# Reviewing antibody mutations against a YCII-related domain

The target was a YCII-related domain-containing protein from Phycisphaerales, possibly a single domain of it. Its binding site combined an acidic loop with helices and strands bearing hydrophobic and charged side chains.

Target sequence: MASRQIILFQPSDPEDASAGMVELGSPGSIEQKLRAYNIAADGGKGALGTISLYGPGLVIEVPSASDQVNQLMASVDDEETAWPVLARICREQGWKLMDPESGRTFM

Starting antibody Fv: VH: EVQLEQSGAELMKPGASVKISCKATGYTSSSLKLEWIKQRPGHSLEWIGEIQVGKGTAYYNEKVKGKVTFTADASSNTAYMQLSSLTSEDSAVYYCARDNEVLDYWGQGTTLTVSS VL: DIELTQSPATLSVTPGDSVSLSCRASQSVFFGFHWYQQKSHESPRLLIKYIDWLESGIPSRFSGSGSGTDFTLSINSVETEDFGVYFCQQSWDFPFTFGGGTKLDIK

Modelled complex:
């Protein structure tokens, strides 16, 4: 089963997705925000440098080596479940999605 | 605020080539992506392709391969679409539109008439 | 290519009527689905992005709904300025494709 990768980021200008990005916050603050979408750690210890957050049809990897996270990688396993959740996150948090292979931006 | 100004109507003979321009104004930063859309009377809107003005990168609908060439002048935020070997099937209104994830600003359209 | 099929082709109504316009995709387009309005002798105009996100400046009588392959544009209490042609569009995959349009006419 192939997972699709997508990047979550926050643009510096919400009206121009190509204008650059601002930080999303600290790993802890991101973990707290994502809990509202049923995306959370499963209680296991992760490897140093990342935290894996598990959600509906997706996994989000949060870099944890710095207190300033600029972007997240999401792995989409179940498209029918995951894309609506990601769209809701983007709408509510002001984040956008980017296909890392094509550079196309959504939301 | 953002405005897309297209070149004027063209009347062409079969076999000729034509170049249509689209200039963006009110745009102050970052790369400009423009989509080209064909509208024939009695037909749906048809996506021709995309030009990324700053990079010069172009993507074409496979159906227009060999018919259409995009170019751009980044210093003036102007894109160009050249149609070659014109036939009556190319008679249409051609729009450029800014792609900011969706087509949020559209040019006024350029009418191309190909007749003998 | 993802085919979008709009129905009905023409819809004749009296101002004040409420209407629904249908668009069906040949495969799932997830959130990459949008609605445009084109009045006579004008360029298309964005109405609704990402299924149900109303564009700034568009009256609240317009709404979008649907998921996956089946989408609906609703107009609550049609006004005289709403007559024209409505197109659906998908931006999920290249080539971008449009529906054939629904013409909204005065009865």
């Amino acid at each position: 089963m192939a997972s699709r990768q997508i990047i979550l980021f926050q643009p510096s200008d919400p009206e121009d997705a190509s204008a650059g990005m601002v930080e999303l916050g600290s790993p802890g603050s991101i973990e707290q925000k994502l809990r509202a979408y049923n995306i959370a750690a499963d209680g296991g210890k992760g490897a140093l440098g990342t935290i894996s957050l598990y959600g509906p049809g997706l996994v989000i990897e949060v870099p944890s080596a710095s207190d300033q996270v600029n972007q997240l990688m999401a792995s989409v396993d179940d498209e029918e479940t995951a894309w609506p959740v990601l769209a809701r996150i983007c709408r509510e948090q002001g984040w956008k999605l980017m296909d890392p292979e094509s550079g196309r931006t959504f939301m | 605020e953002v405005q897309l100004e297209q070149s004027g109507a063209e009347l062409m003979k079969p076999g000729a080539s034509v170049k249509i321009s689209c200039k963006a104004t009110g745009y102050t930063s970052s790369s400009l992506k423009l989509e080209w859309i064909k509208q024939r009377p009695g037909h749906s809107l048809e996506w021709i392709g995309e030009i990324q003005v700053g990079k010069g990168t172009a993507y074409y609908n496979e159906k227009v391969k060999g018919k259409v060439t995009f170019t751009a002048d980044a210093s003036s935020n102007t894109a160009y679409m050249q149609l070659s070997s014109l036939t009556s099937e190319d008679s249409a209104v051609y729009y450029c539109a800014r792609d900011n994830e969706v087509l949020d600003y559209w040019g006024q359209g350029t009418t191309l008439t190909v007749s003998s | 290519d993802i085919e979008l099929t709009q129905s009905p082709a023409t819809l004749s109504v009296t101002p004040g009527d409420s209407v629904s316009l249908s668009c069906r995709a040949s495969q799932s387009v997830f959130f990459g689905f949008h609605w445009y309005q084109q009045k006579s002798h004008e360029s298309p105009r964005l109405l609704i992005k990402y299924i149900d996100w109303l564009e700034s400046g568009i009256p609240s009588r317009f709404s979008g709904s649907g998921s996956g392959t089946d989408f609906t544009l609703s107009i609550n209490s049609v006004e005289t300025e709403d007559f024209g042609v409505y197109f659906c569009q998908q931006s999920w995959d290249f080539p971008f494709t449009f529906g054939g349009g629904t013409k909204l006419d005065i009865k």

All structures and outcomes here were computed, so they describe a model's expectation of binding and were never measured. Antibody residues are labelled VH or VL and numbered sequentially along each chain.

## Histidine in place of VL Ser28

Ser28, in CDR-L1, only grazed target Glu80. Histidine there was predicted to destabilize the complex greatly. No reliable binding pose emerged, and so faint an original contact did not explain the loss.

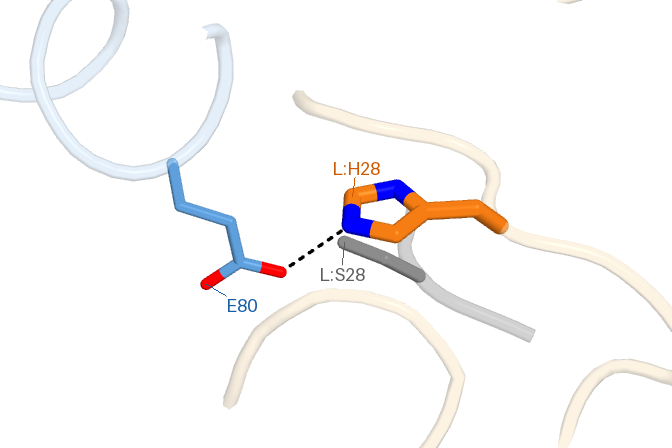
Histidine (orange) in place of VL Ser28 (gray), with target Glu80 (blue). Here and below, any dashes link polar atoms that lie close in one sampled model; the text goes by what most predictions agree on, which may be fewer bonds.

## Isoleucine in place of VL Trp92

In CDR-L3, Trp92 lay against target Trp83 and Phe106 and made a backbone hydrogen bond to target Arg104. With isoleucine, the modelled interaction got weaker than in the starting design. Isoleucine kept only the Phe106 contact, and the pose shifted, bringing VL Ser28 to target Glu79 and VL Phe96 to Arg104. The smaller side chain probably could not replace the broad indole surface.

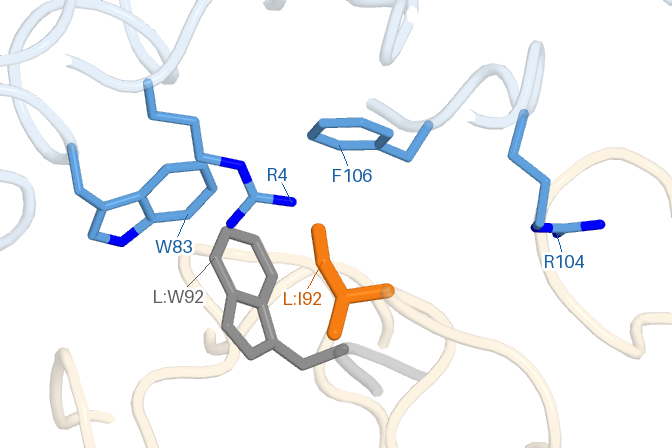
Isoleucine in place of VL Trp92, with target Trp83, Arg104 and Phe106.

## Asparagine in place of VL Ser28

The serine at the edge of target Glu80 next became asparagine. This mutant came out far behind the start in the prediction and could not be placed with confidence. Polarity alone was apparently insufficient, and serine's small size may have mattered.

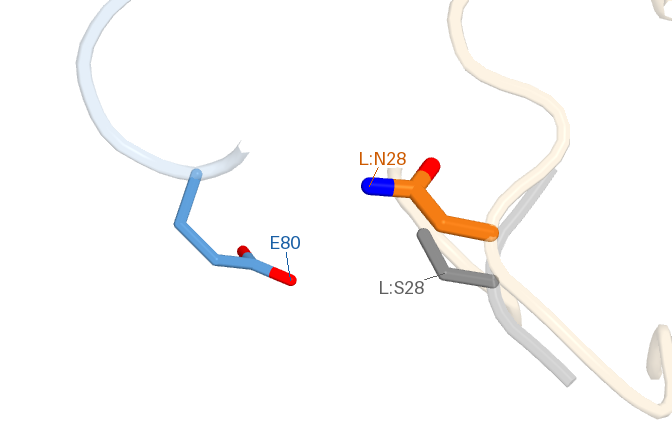
Asparagine in place of VL Ser28, with target Glu80.

## Aspartate in place of VH Ser29

Ser29, in CDR-H1, made marginal contact with target Asp16. Aspartate made the modelled interaction much weaker and left the pose uncertain. A negative charge beside the target's acidic loop may have been repelled.

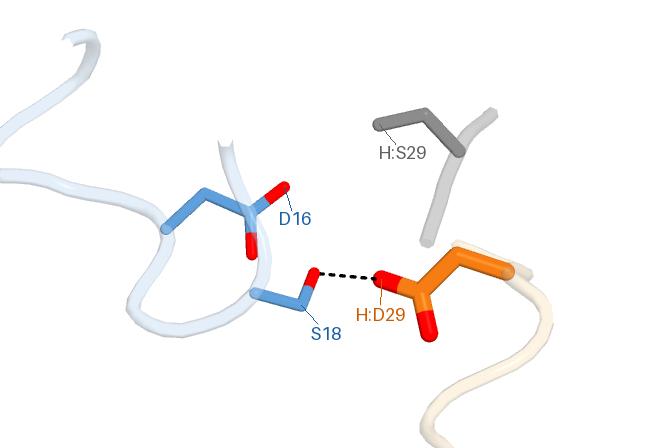
Aspartate in place of VH Ser29, with target Asp16 and Ser18.

## Lysine in place of VH Arg98

Arg98, at the base of CDR-H3, just reached target Glu15. Lysine, which is also positive, was predicted to destabilize the complex severely, with no dependable pose. Arginine here often supports the antibody loop, a possible explanation that the target contacts could not confirm.

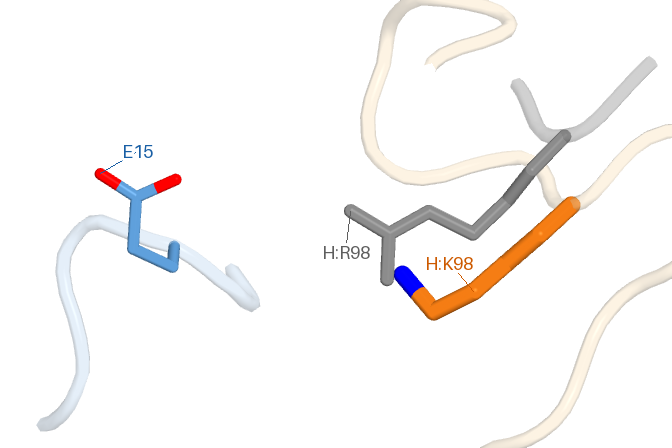
Lysine in place of VH Arg98, with target Glu15.

## Phenylalanine, tyrosine and glutamate in place of VL Tyr50, Asp52 and Trp53

In CDR-L2, Tyr50 rested on target Met107 and hydrogen-bonded to its backbone. Asp52 formed a salt bridge with target Arg91, against which Trp53 also lay. The triple mutant fell far behind the start in the prediction, without a credible pose. Removing the hydroxyl, the aspartate or the indole could each have hurt, but their effects were not separable.

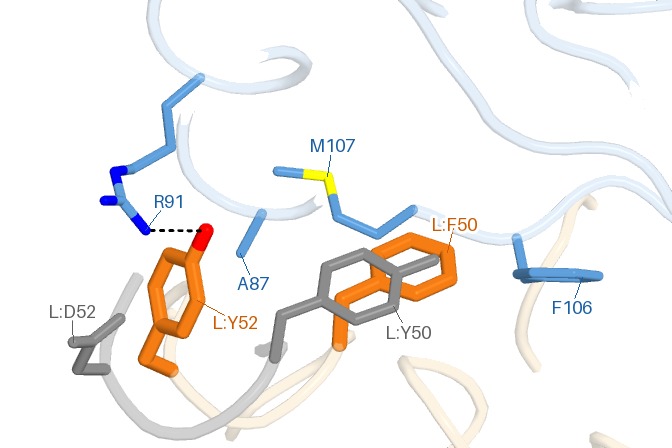
Phenylalanine and tyrosine in place of VL Tyr50 and Asp52, with target Arg91, Phe106 and Met107.

## Tyrosine in place of VL Phe30 and Phe94, glutamate in place of VL Trp53

Phe30 contacted target Glu79 and Trp83, Phe94 met target Arg104, and Trp53 covered target Arg91. With all three changed, the modelled interaction became far weaker and the pose unreliable. This mutant shared Glu53 with the previous one, casting suspicion on that mutation without isolating it.

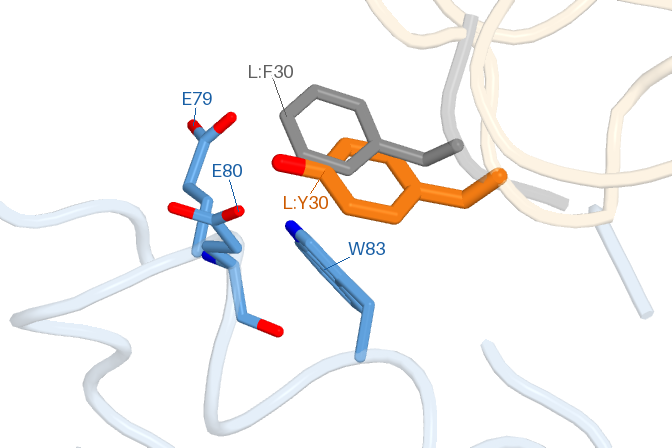
Tyrosine in place of VL Phe30, with target Glu79, Glu80 and Trp83.

## Leucine in place of VH Ser31 and VL Phe94, arginine in place of VH Asn100

VH Ser31 brushed target Ser18, VH Asn100 hydrogen-bonded to the backbone of target Glu15, and VL Phe94 leaned on target Arg104. Together the mutations were predicted to stabilize the complex, and this mutant replaced the start as the best design so far.

Arg100 formed a salt bridge with Glu15, Leu31 lay against target Asp16, and Leu94 kept the Arg104 contact. Elsewhere, VL Phe30 gained target Arg4 and Val76, and the framework residue VL Ser67 reached target Glu80. VL Phe30 and Trp92 both left target Trp83, and VL Asp52 lost its salt bridge. A positive charge plausibly suited the acidic loop, though no single mutation could be credited.

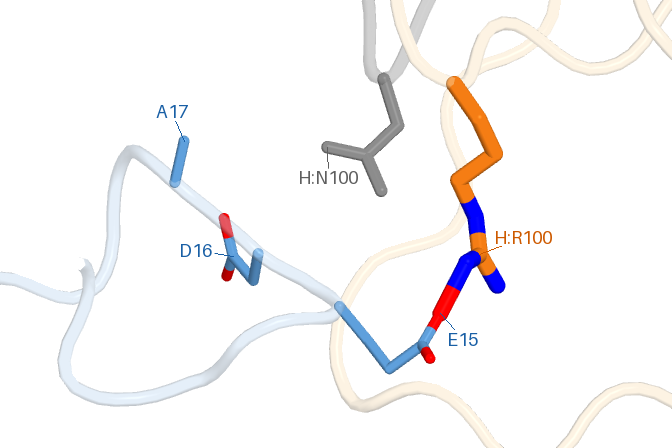
Arginine in place of VH Asn100, with target Glu15, Asp16 and Ala17.

## Asparagine in place of VL Ser91

Ser91, in CDR-L3, made a backbone hydrogen bond to target Arg104. The asparagine mutant came out ahead of the best design so far in the prediction and was carried forward. Asn91 preserved that bond and added packing against target Phe106, while VL Asp52 regained its salt bridge with target Arg91. The longer side chain probably filled space that serine had left open.

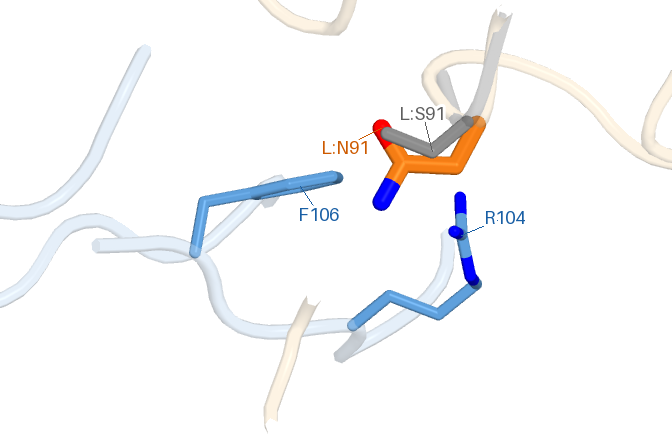
Asparagine in place of VL Ser91, with target Arg104 and Phe106.

## Proline in place of VH Tyr27

Tyr27, in CDR-H1, lay against target Glu15. With proline the modelled interaction got stronger, and the mutation joined the best design so far. Pro27 had no persistent target contact, but VH Leu32 now met target Asp16. The benefit may have been indirect, with proline restricting the loop to a favorable shape.

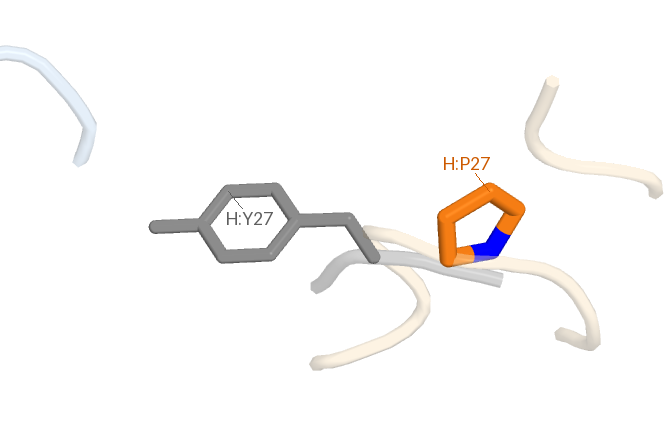
Proline in place of VH Tyr27, with the parent antibody overlaid on the mutant's pose and no target residue near enough to draw.

## Proline in place of VH Glu101

Glu101, in CDR-H3, formed a salt bridge with target Lys96, hydrogen-bonded to target Thr105, and packed against Thr105 and Phe106. Proline was predicted to destabilize the complex greatly, and no trustworthy pose remained. The likely costs were the lost carboxylate and perhaps a distorted loop.

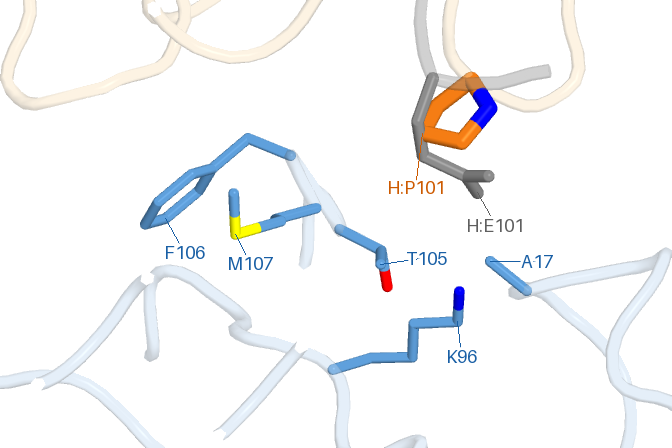
Proline in place of VH Glu101, with target Lys96, Thr105 and Phe106.

## Leucine, isoleucine and tryptophan in place of VL Phe31, Asp93 and Phe96

Phe31, in CDR-L1, nestled among target Ile6, Trp83, Leu97 and Phe106. In CDR-L3, Asp93 skimmed target Arg104 and Phe96 pressed against it. The prediction put this mutant far behind the best design so far, with its pose unresolved. Leucine may have underfilled the hydrophobic pocket, although either other mutation could have been responsible.

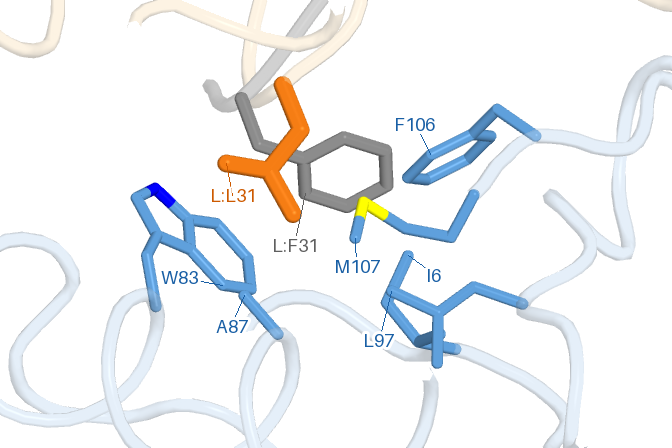
Leucine in place of VL Phe31, with target Ile6, Trp83, Leu97 and Phe106.

## Alanine in place of VH Glu101

The glutamate that engaged target Lys96, Thr105 and Phe106 was next shortened to alanine. The modelled interaction was much weaker, again without a convincing pose. Since alanine is far easier on a backbone than proline, the shared loss of glutamate's charge and reach was the simplest explanation for both results.

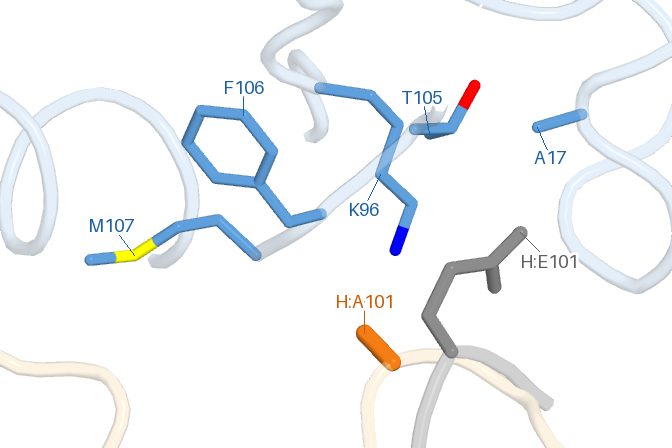
Alanine in place of VH Glu101, with target Lys96, Thr105 and Phe106.

## Tyrosine in place of VL Phe31

This mutation added a hydroxyl to the ring seated among target Ile6, Trp83, Leu97 and Phe106. It was predicted to destabilize the complex sharply. Tyr31 kept Trp83 but otherwise lay against target Pro84, Ala87 and Met107. VL Phe30 regained Trp83, while the VH Arg100 salt bridge and the packing of VH Leu32 and VL Ser67 disappeared. The pocket probably could not accommodate the hydroxyl, so the ring moved and disturbed distant contacts.

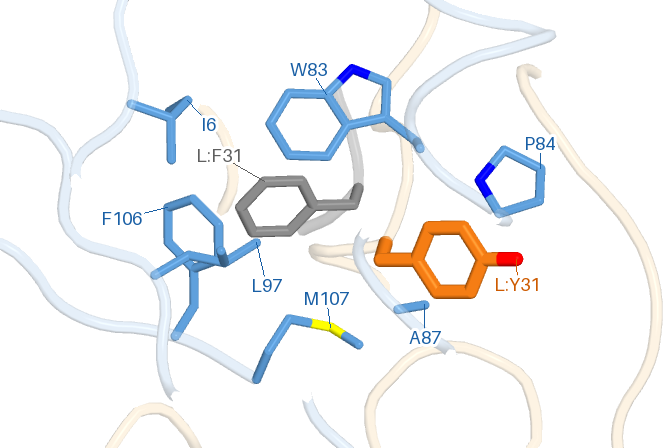
Tyrosine in place of VL Phe31, with target Ile6, Trp83, Pro84, Ala87, Leu97, Phe106 and Met107.

## Tryptophan in place of VL Phe31

The same pocket-bound phenylalanine was exchanged for a larger aromatic residue. This mutant came out far behind in the prediction and could not be positioned reliably. Together with the tyrosine result, this suggested a pocket with little room beyond a phenyl ring.

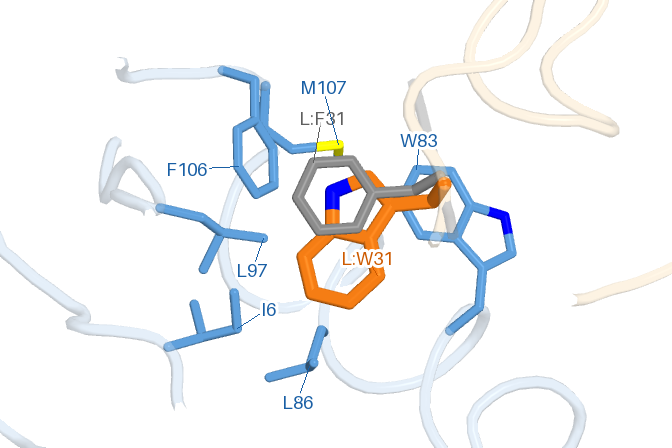
Tryptophan in place of VL Phe31, with target Ile6, Trp83, Leu97 and Phe106.

## Tryptophan in place of VL Ser28 and Tyr50, histidine in place of VL Phe30

In the best design so far, Ser28 hydrogen-bonded to target Glu79, and Phe30 contacted target Arg4, Val76 and Glu79. Tyr50 lay on target Phe106 and Met107, bonding to the latter's backbone. The three mutations left the modelled interaction far weaker.

Trp28 rested on target Glu80, His30 packed and hydrogen-bonded only with Glu79, and Trp50 kept its packing without the backbone bond. VL Phe31 lost target Ile6, VL Ser67 lost Glu80, and VL Asn91 lost Phe106. Added bulk may have loosened the fit, but blame could not be assigned to one position.

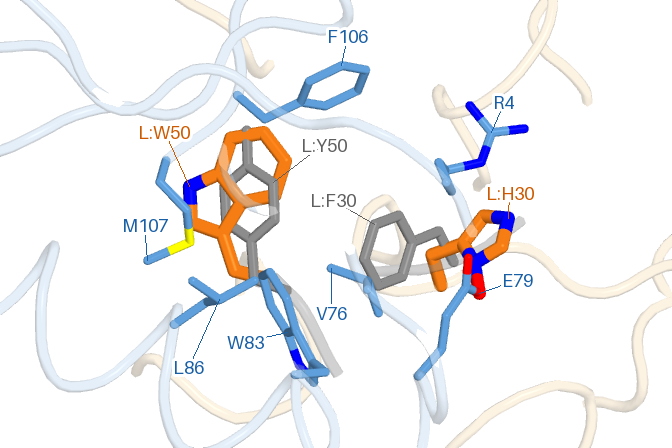
Histidine and tryptophan in place of VL Phe30 and Tyr50, with target Arg4, Val76, Glu79, Phe106 and Met107.

## Phenylalanine in place of VL Ser28

Here only the serine bonded to target Glu79 was changed. Phenylalanine was predicted to destabilize the complex greatly. It lost the hydrogen bond and scarcely reached target Glu80. VL Phe30 traded target Val76 for Trp83, VL Phe31 traded target Ile6 for Met107, and VL Ser67 left Glu80. The large ring seemed to displace CDR-L1, consistent with the poor showing of every larger residue tried here.

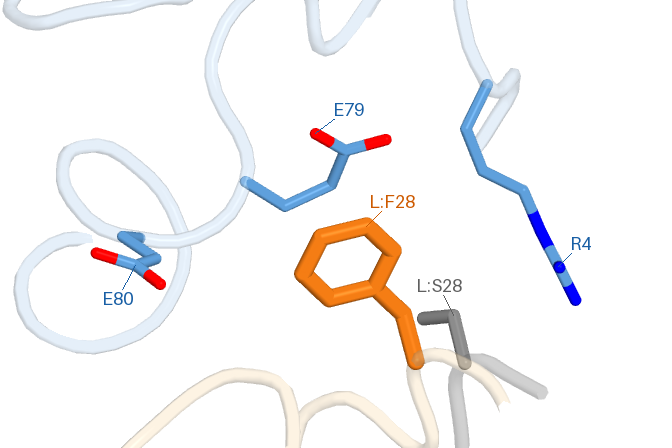
Phenylalanine in place of VL Ser28, with target Arg4, Glu79 and Glu80.

## The resulting design and what the predictions favored

The best design overall arose when proline took the place of VH Tyr27. It also carried VH Leu31 and Arg100 and VL Asn91 and Leu94. It came out far ahead of the start in the prediction, with a confidently modelled interface.

Final sequence: VH: EVQLEQSGAELMKPGASVKISCKATGPTSSLLKLEWIKQRPGHSLEWIGEIQVGKGTAYYNEKVKGKVTFTADASSNTAYMQLSSLTSEDSAVYYCARDREVLDYWGQGTTLTVSS VL: DIELTQSPATLSVTPGDSVSLSCRASQSVFFGFHWYQQKSHESPRLLIKYIDWLESGIPSRFSGSGSGTDFTLSINSVETEDFGVYFCQQNWDLPFTFGGGTKLDIK

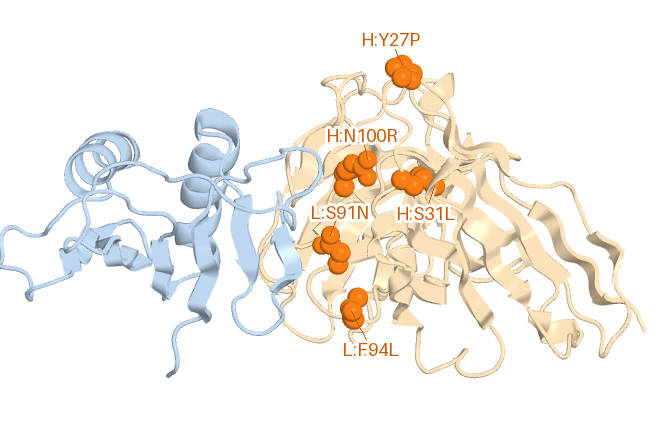
The final complex, with the target pale blue, the antibody pale orange and side chains that differ from the start as orange spheres.

The predictions favored a binder that covered the hydrophobic surface around target Phe106 with closely fitted rings. These were phenylalanine at VL 31 in the pocket and tryptophan at VL 92 beside it, with asparagine at VL 91 adding packing. VL Phe30, Tyr50 and Trp53 extended that surface, although they were only ever mutated in combination.

Around this core, the predictions favored complementary charges and a small polar residue: glutamate at VH 101 for target Lys96, serine at VL 28 for target Glu79 and, on evidence from a combined mutant, arginine at VH 100 for target Glu15. Proline at VH 27 and arginine at VH 98 were preferred despite little direct contact.

The changes to avoid, by these predictions, were a hydroxyl or larger ring at VL 31, extra bulk at VL 28, isoleucine at VL 92, loss of the VH 101 carboxylate, and aspartate at VH 29 beside the target's acidic loop.